The target is a polymerase nucleotidyl transferase domain-containing protein from Bacillota.

Target sequence: MCDKTQLDIILRQISDYSKELFGDKFKNIILYGSCARGDYDEESDIDIMIMVDMPKDELYKYRKFITDFCADLDLENNVFLSPKLQSLPFFNEWKNTLPFYQNVIKDGVLYA

Starting antibody Fv, numbered sequentially along each chain: VH: QVQLVQSGAEVKKPGASVKVSCKASGYDFDYYFMHWVRQAPGQGLEWIGKILPLLESTHFNQKFEDRATLTVDRSTSTVYMELSSLRSEDTAVYYCAKQTPFYLKYWGQGTTVTVSS VL: DIQMTQSPSSLSASVGDRVTITCRTSGNVGIDLAWYQQKPGKAPKLLIYNANRLADAVPSRFSGSGSGTDYTLTISSLQPEDFATYYCQHSKQDPWTFGGGTKVEIK

Folding the sequences together gives this model.
Amino acid sequence: MCDKTQLDIILRQISDYSKELFGDKFKNIILYGSCARGDYDEESDIDIMIMVDMPKDELYKYRKFITDFCADLDLENNVFLSPKLQSLPFFNEWKNTLPFYQNVIKDGVLYA
Amino acid sequence: QVQLVQSGAEVKKPGASVKVSCKASGYDFDYYFMHWVRQAPGQGLEWIGKILPLLESTHFNQKFEDRATLTVDRSTSTVYMELSSLRSEDTAVYYCAKQTPFYLKYWGQGTTVTVSS
Amino acid sequence: DIQMTQSPSSLSASVGDRVTITCRTSGNVGIDLAWYQQKPGKAPKLLIYNANRLADAVPSRFSGSGSGTDYTLTISSLQPEDFATYYCQHSKQDPWTFGGGTKVEIK
Repeated sequence: MCDKTQLDIILRQISDYSKELFGDKFKNIILYGSCARGDYDEESDIDIMIMVDMPKDELYKYRKFITDFCADLDLENNVFLSPKLQSLPFFNEWKNTLPFYQNVIKDGVLYA
Repeated sequence: QVQLVQSGAEVKKPGASVKVSCKASGYDFDYYFMHWVRQAPGQGLEWIGKILPLLESTHFNQKFEDRATLTVDRSTSTVYMELSSLRSEDTAVYYCAKQTPFYLKYWGQGTTVTVSS
Repeated sequence: DIQMTQSPSSLSASVGDRVTITCRTSGNVGIDLAWYQQKPGKAPKLLIYNANRLADAVPSRFSGSGSGTDYTLTISSLQPEDFATYYCQHSKQDPWTFGGGTKVEIK
């Protein structure tokens, strides 16, 4: 797992790439899981949620763009990124019901 | 092994257009930006623009926005750069380059375009 | 647009010399800075990415440093194959821009 400075750089790079893919529909990056709580180790995944203002069923075609980009970052930085491409409309509809989304709201750290 | 192979040298007159091709292999062509950069004789490198093949989204340096066109043929993994209304100052070597992730690691061999009156 | 000012524009050096090339940016580019080597008739070759990281198969005599608006490429002990032109480049925003280049010539 990278240090705080390296993590911040990686998250900004993912944010910049997301802006190129989605334009104004890209909203933000949320760090969650052990990295957001501060209880990570070297083997921990970096769990990130990429929030996009698109319907869920339109968003899946972009997943390979994100996973390929993050795989390149994994190799360059020796980290394990675990990106999740998230529909904002779907998240807002279910955030008060689904435990996973509630945990992201509770523990998540907003980046860009 | 990522490879970018460009079309051959071109000689054009002022006012004409040129279309340079860049054939890619060794990676998932659809999912990575392809950039175009040129270099006039004895000069530095100048960014022209980029295209993302699957989406056909294009971004240009404002200097070239009204004269440059980027297109793709996804079936042959080829990007085309067309520059219209050529002037003598467009004489340059034109390169394609693959973005990975924020820098240009893989470059084509370059295509010399000569614009002479 | 972010302007890239490289200095010097050229220099003469001998094998074994320490060479330092600077790049100043008109706006903060953070770590979104790369260095390229170019030999006559060849495409540029990536040397340094993310301001200070060596690209694959680049000798350790090359190093990059700096942040914000001031960046440096250093060749600790110049070798015969290092006589080339060097360019900095930012990828912070569109358009991506390159420095004017620094030609390193044999003395």

All structures and binding changes described here are computed rather than measured, and each outcome reflects how a predictive model rates that variant's interface.

The first variant changes K to Y at position 92 of the light chain, in CDR-L3, where the lysine has no consistent contact with the target. Computed binding goes down sharply against the starting design, which remains the reference. The variant cannot be placed on the target with confidence, and the contacts do not explain why. A bulky ring may disturb the loop, or the lost positive charge may matter near an acidic surface.

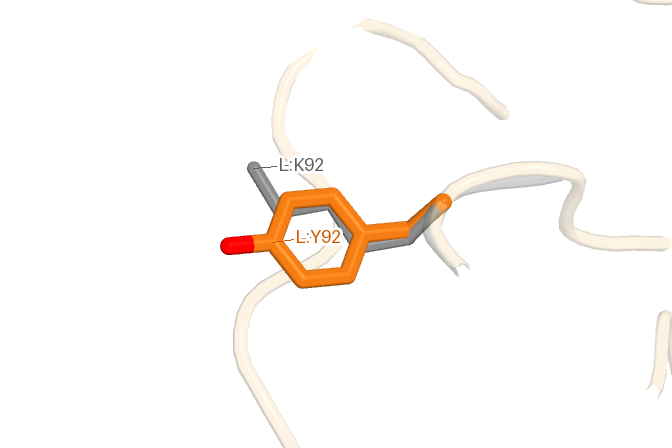
Light-chain K to Y at position 92, laid onto the reference pose, with the old side chain in gray and the new one in orange; target residues, blue in the close-ups, are too distant to be drawn here. Throughout, dashed lines are the polar contacts of just the one model drawn; the text goes by what most predictions agree on, which may be fewer bonds.

In CDR-H3, a variant changes Q to R at position 99 of the heavy chain. The glutamine only grazes the target's E20. The change is predicted to be harmful and is not kept. Arginine looks like a natural partner for a glutamate, but the model finds no reliable binding arrangement, so there is no evidence that the pair forms in this design.

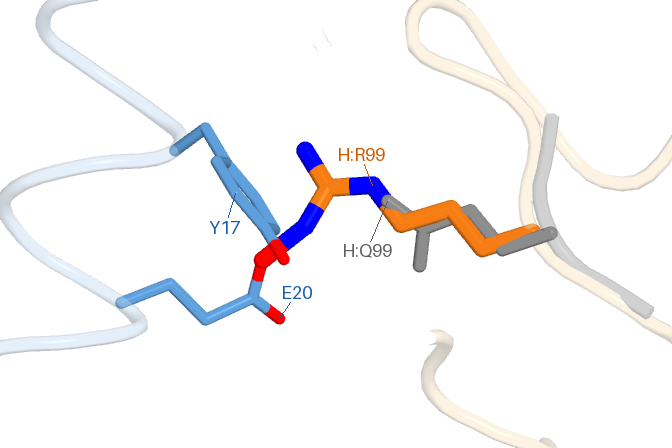
Heavy-chain Q to R at position 99, with target residues Y17 and E20.

Heavy-chain L54, in CDR-H2, rests against the target's F65, and the next variant changes L to R at position 54. It ranks worse than the reference, so leucine stays. The modelled pose is too uncertain to give new contacts. F65 is also met by heavy-chain Y31, L52 and L55, and a long, charged side chain probably fits poorly into this largely nonpolar cluster.

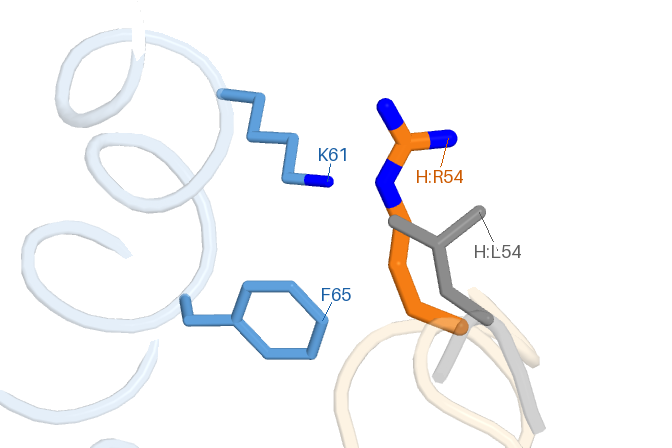
Heavy-chain L to R at position 54, laid onto the reference pose, with target residues K61 and F65.

Its neighbor, heavy-chain L55, lies against the target's Y62 and F65. Changing L to I at position 55 is predicted to be severely damaging, and the reference stands. No dependable pose emerges. The two residues have the same size and similar hydrophobicity, so shape is the likely issue: isoleucine branches closer to the backbone, which could strain the loop or spoil its fit against the aromatic rings.

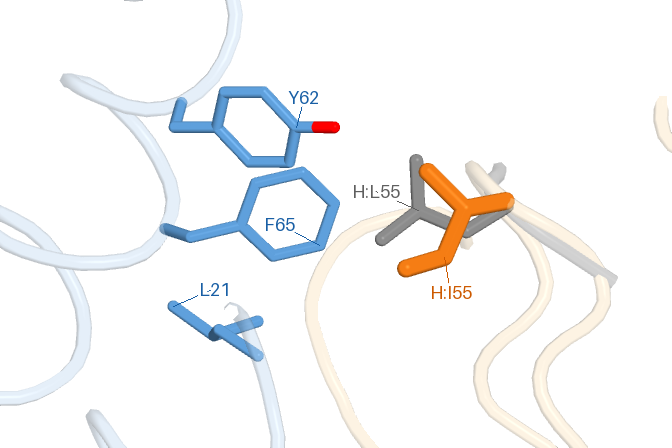
Heavy-chain L to I at position 55, laid onto the reference pose, with target residues L21, Y62 and F65.

In CDR-H1, the change is D to E at position 30 of the heavy chain, where the aspartate makes only marginal contact with the target's F65. Computed binding goes down, and aspartate is retained. The variant's placement is uncertain, and so faint an original contact offers little explanation. Since the charge is unchanged, the shorter side chain may be helping to set the loop's shape.

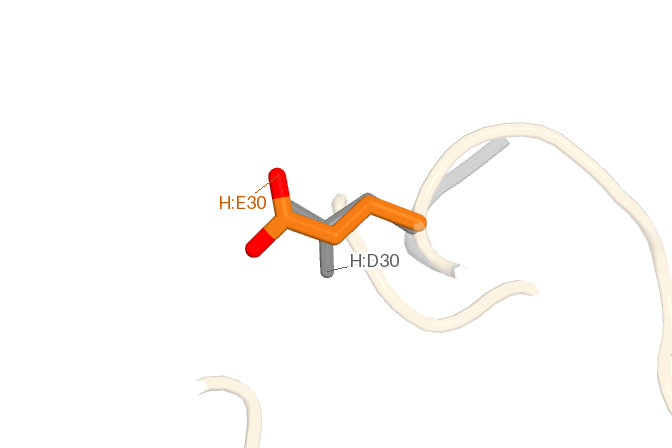
Heavy-chain D to E at position 30, with no target residue near enough to be drawn.

Another variant changes D to Y at position 94 of the light chain. This CDR-L3 aspartate sits close to the target's E20, putting like charges side by side. The change is predicted to be strongly advantageous, and the variant becomes the reference. The tyrosine hydrogen-bonds to E20 and lies against its side chain. The gain could come from relieving the repulsion, from the new contacts, or from both, and this comparison alone cannot separate them.

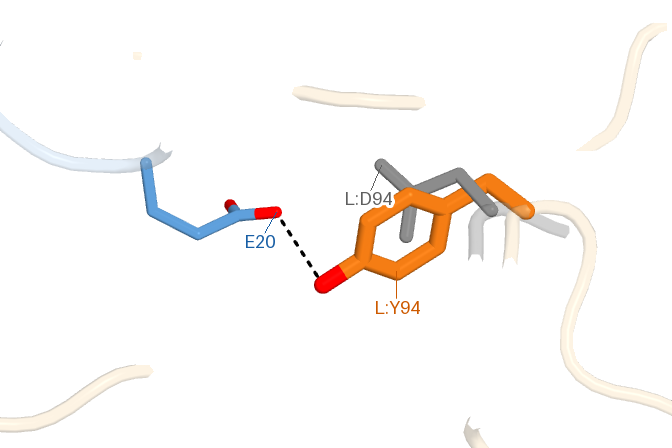
Light-chain D to Y at position 94, with target residue E20.

Heavy-chain Y103, in CDR-H3, forms a hydrogen bond with the target's E76. With Y changed to R at position 103, the variant ranks far worse and is set aside. The model can no longer settle on a pose. Although arginine complements the charge of E76, it probably cannot replace a rigid ring that fills space and holds a hydroxyl in position.

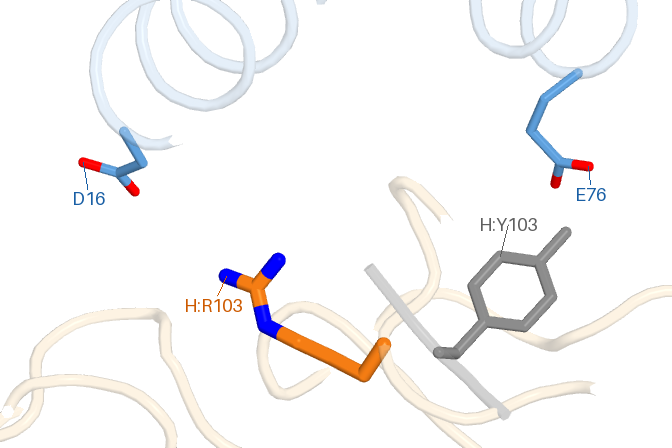
Heavy-chain Y to R at position 103, with target residues D16 and E76.

In the same loop, a variant changes P to L at position 101 of the heavy chain, where the proline contacts the target's F69 and L73. This is predicted to be helpful, and the reference now carries heavy-chain L101 along with light-chain Y94. Leucine keeps the contacts with F69 and L73 and also reaches the target's D72 and E76. It likely fills this nonpolar patch on the helix more completely, and removing proline may also let the backbone adjust. Elsewhere, light-chain K92 comes near the target's R12, a like-charge pairing that does not cancel the gain.

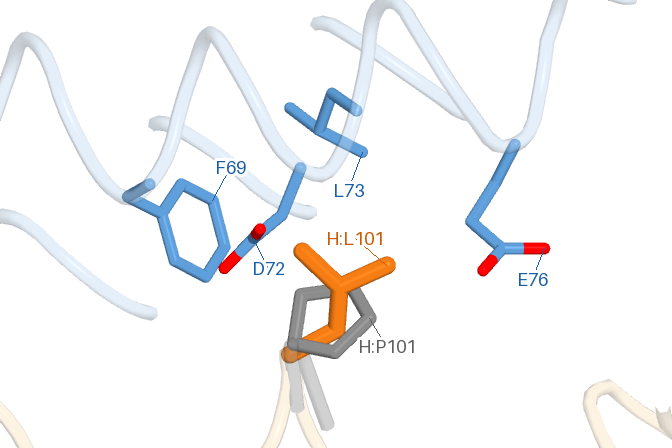
Heavy-chain P to L at position 101, with target residues F69, D72, L73 and E76.

The following variant changes L to H at position 101 of the heavy chain, replacing the leucine that meets the target's F69, D72, L73 and E76. Computed binding goes down steeply, so leucine stays. Histidine touches the same residues and even adds a hydrogen bond to E76, so a list of contacts would make it look attractive. The likely problem is that a flat, polar ring suits F69 and L73 less well than the nonpolar side chains of leucine or proline, at a cost the hydrogen bond does not repay.

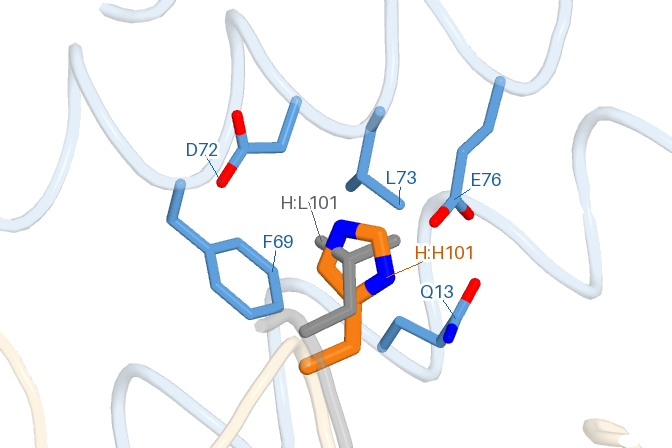
Heavy-chain L to H at position 101, with target residues Q13, F69, D72, L73 and E76.

The change of Q to R at position 99 of the heavy chain is now made in the current reference, where the glutamine has no persistent contact with the target. The variant ranks better and becomes the reference. Arginine forms a salt bridge with the target's E20. Heavy-chain T100 also gains contact with the target's D72, while light-chain Y94 no longer lies against E20 but keeps its hydrogen bond.

The same change was predicted to be harmful in the starting design. Since then, light-chain position 94 has lost its negative charge and heavy-chain position 101 its proline. Either could have helped the arginine find a productive position, and no variant tells them apart. A rejected change can deserve another test once its surroundings differ.

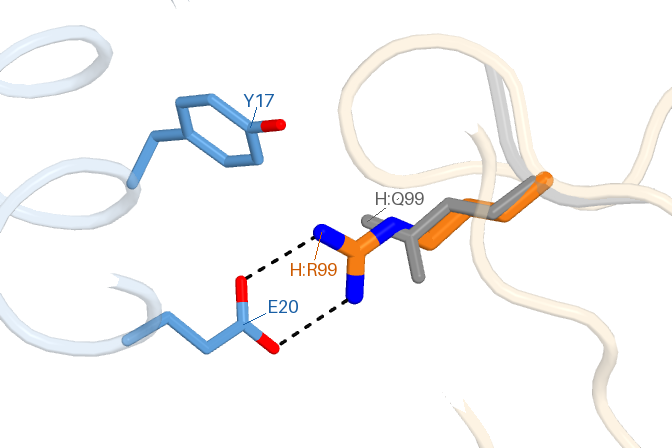
Heavy-chain Q to R at position 99, with target residues Y17 and E20.

Back in CDR-H1, a variant changes Y to K at position 32 of the heavy chain. In the reference, this tyrosine only brushes the target's D68 and D72. The change is predicted to be tolerated, with no clear gain, and is not carried forward. Lysine lies against D68 and forms a salt bridge with it. Heavy-chain F33 picks up the target's Y17, while heavy-chain T100 loses D72. These shifts may offset one another, or the new salt bridge may be worth little because both partners are already well served by water.

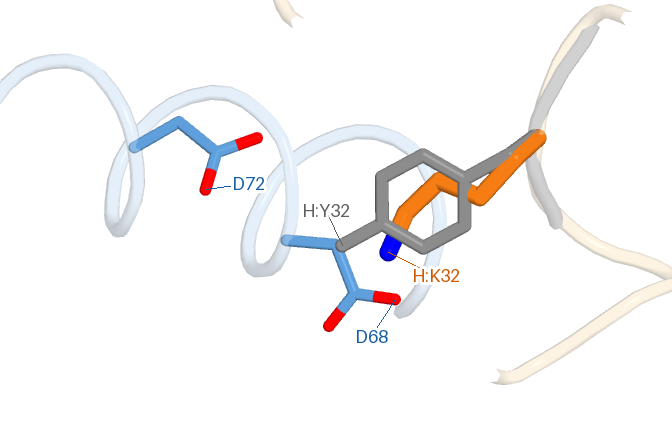
Heavy-chain Y to K at position 32, with target residues D68 and D72.

Heavy-chain Y103 now both rests on the target's E76 and hydrogen-bonds to it. Changing Y to E at position 103 is predicted to be highly damaging, and tyrosine is kept. The resulting pose is unreliable. Repulsion from E76 may contribute, but arginine also fared badly here, so the loss of the tyrosine's ring and hydroxyl is the explanation that best covers both variants.

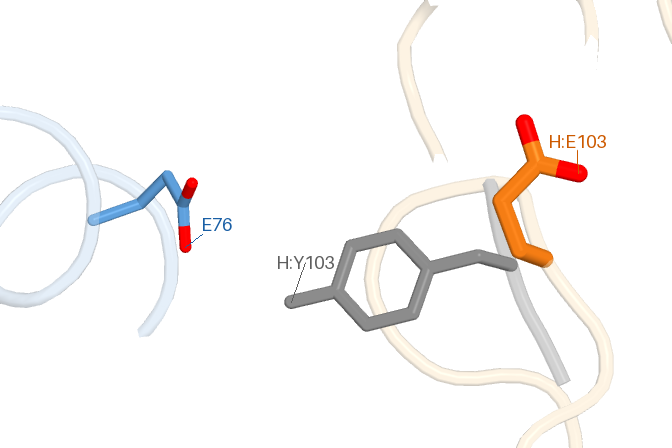
Heavy-chain Y to E at position 103, with target residue E76.

On the light chain, a variant changes Y to N at position 94, where the tyrosine hydrogen-bonds to the target's E20. Computed binding is essentially unchanged, and the reference keeps tyrosine. Asparagine makes no lasting contact with the target, which suggests that the earlier gain came mainly from removing aspartate's negative charge. However, heavy-chain R99 now also engages E20 and may have made the tyrosine's bond dispensable.

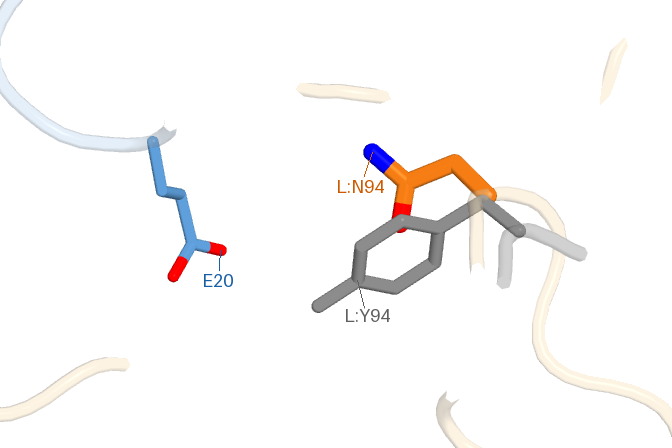
Light-chain Y to N at position 94, with target residue E20.

In CDR-L2, the change is R to G at position 53 of the light chain. The arginine donates a hydrogen bond to the backbone of the target's E76. Its removal is predicted to be harmless but brings no advantage, so the reference is unchanged. Glycine has no regular contact with the target, implying that this bond, made by a long and flexible side chain, contributes little.

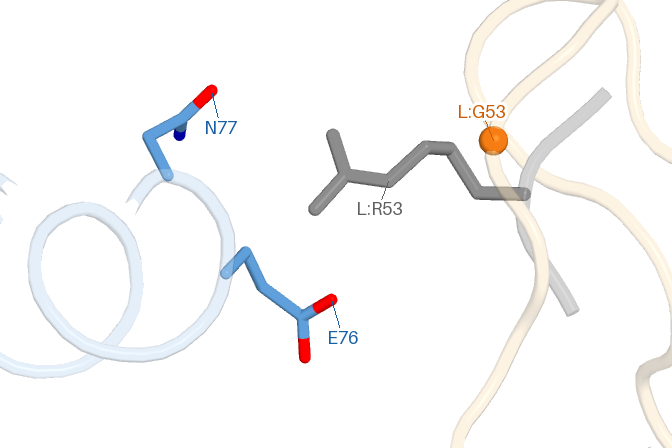
Light-chain R to G at position 53, with target residues E76 and N77.

Light-chain I31, in CDR-L1, sits against the target's I9, and a variant changes I to V at position 31. It ranks about level with the reference and is not adopted. Valine preserves the contact with I9, so a slightly smaller nonpolar side chain with the same branching appears sufficient.

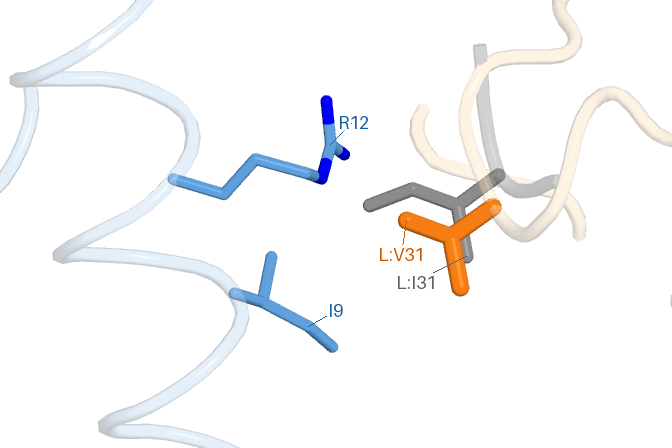
Light-chain I to V at position 31, with target residues I9 and R12.

The best design overall combines D to Y at position 94 of the light chain with P to L at position 101 and Q to R at position 99 of the heavy chain. It ranks far better than the starting design, and its interface is predicted with confidence.

Final sequence: VH: QVQLVQSGAEVKKPGASVKVSCKASGYDFDYYFMHWVRQAPGQGLEWIGKILPLLESTHFNQKFEDRATLTVDRSTSTVYMELSSLRSEDTAVYYCAKRTLFYLKYWGQGTTVTVSS VL: DIQMTQSPSSLSASVGDRVTITCRTSGNVGIDLAWYQQKPGKAPKLLIYNANRLADAVPSRFSGSGSGTDYTLTISSLQPEDFATYYCQHSKQYPWTFGGGTKVEIK

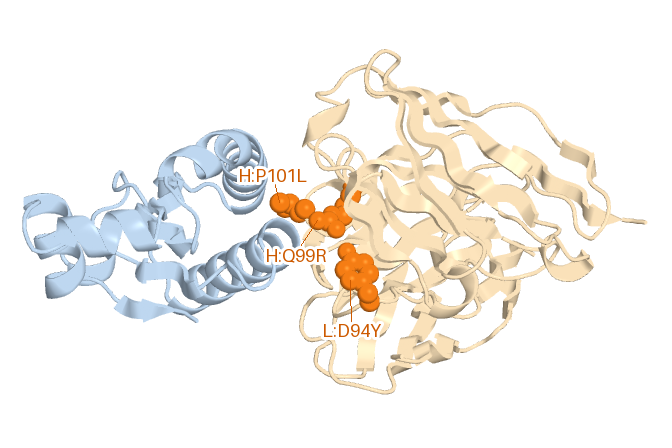
The whole final complex, with the target in pale blue, the antibody in pale orange and the side chains that differ from the start as orange spheres.

On this helical face of the target, the predictions favor closely fitted nonpolar side chains over the hydrophobic patches. The target's Y62 and F65 are served by the CDR-H2 leucines, with leucine preferred to arginine at heavy-chain position 54 and to isoleucine at 55. The target's F69 and L73 favor leucine at heavy-chain position 101, and its E76 favors tyrosine at heavy-chain position 103. Around the target's E20, the predictions favor a neutral residue at light-chain position 94 and arginine at heavy-chain position 99, although the arginine helps only in the design already changed at light-chain 94 and heavy-chain 101. Heavy-chain F102 against the target's F69, heavy-chain K50 with its E20 and heavy-chain D28 with its K64 persist from start to finish, but their importance is untested.

Heavy-chain position 32 and light-chain positions 31 and 53 each accept the one alternative tried. Heavy-chain D30 and light-chain K92 are better left as they are, despite having little direct contact. The predictions argue against placing an aspartate at light-chain position 94 beside the target's E20, putting polar or charged side chains on the hydrophobic patches, and giving up heavy-chain Y103 for a residue of either charge.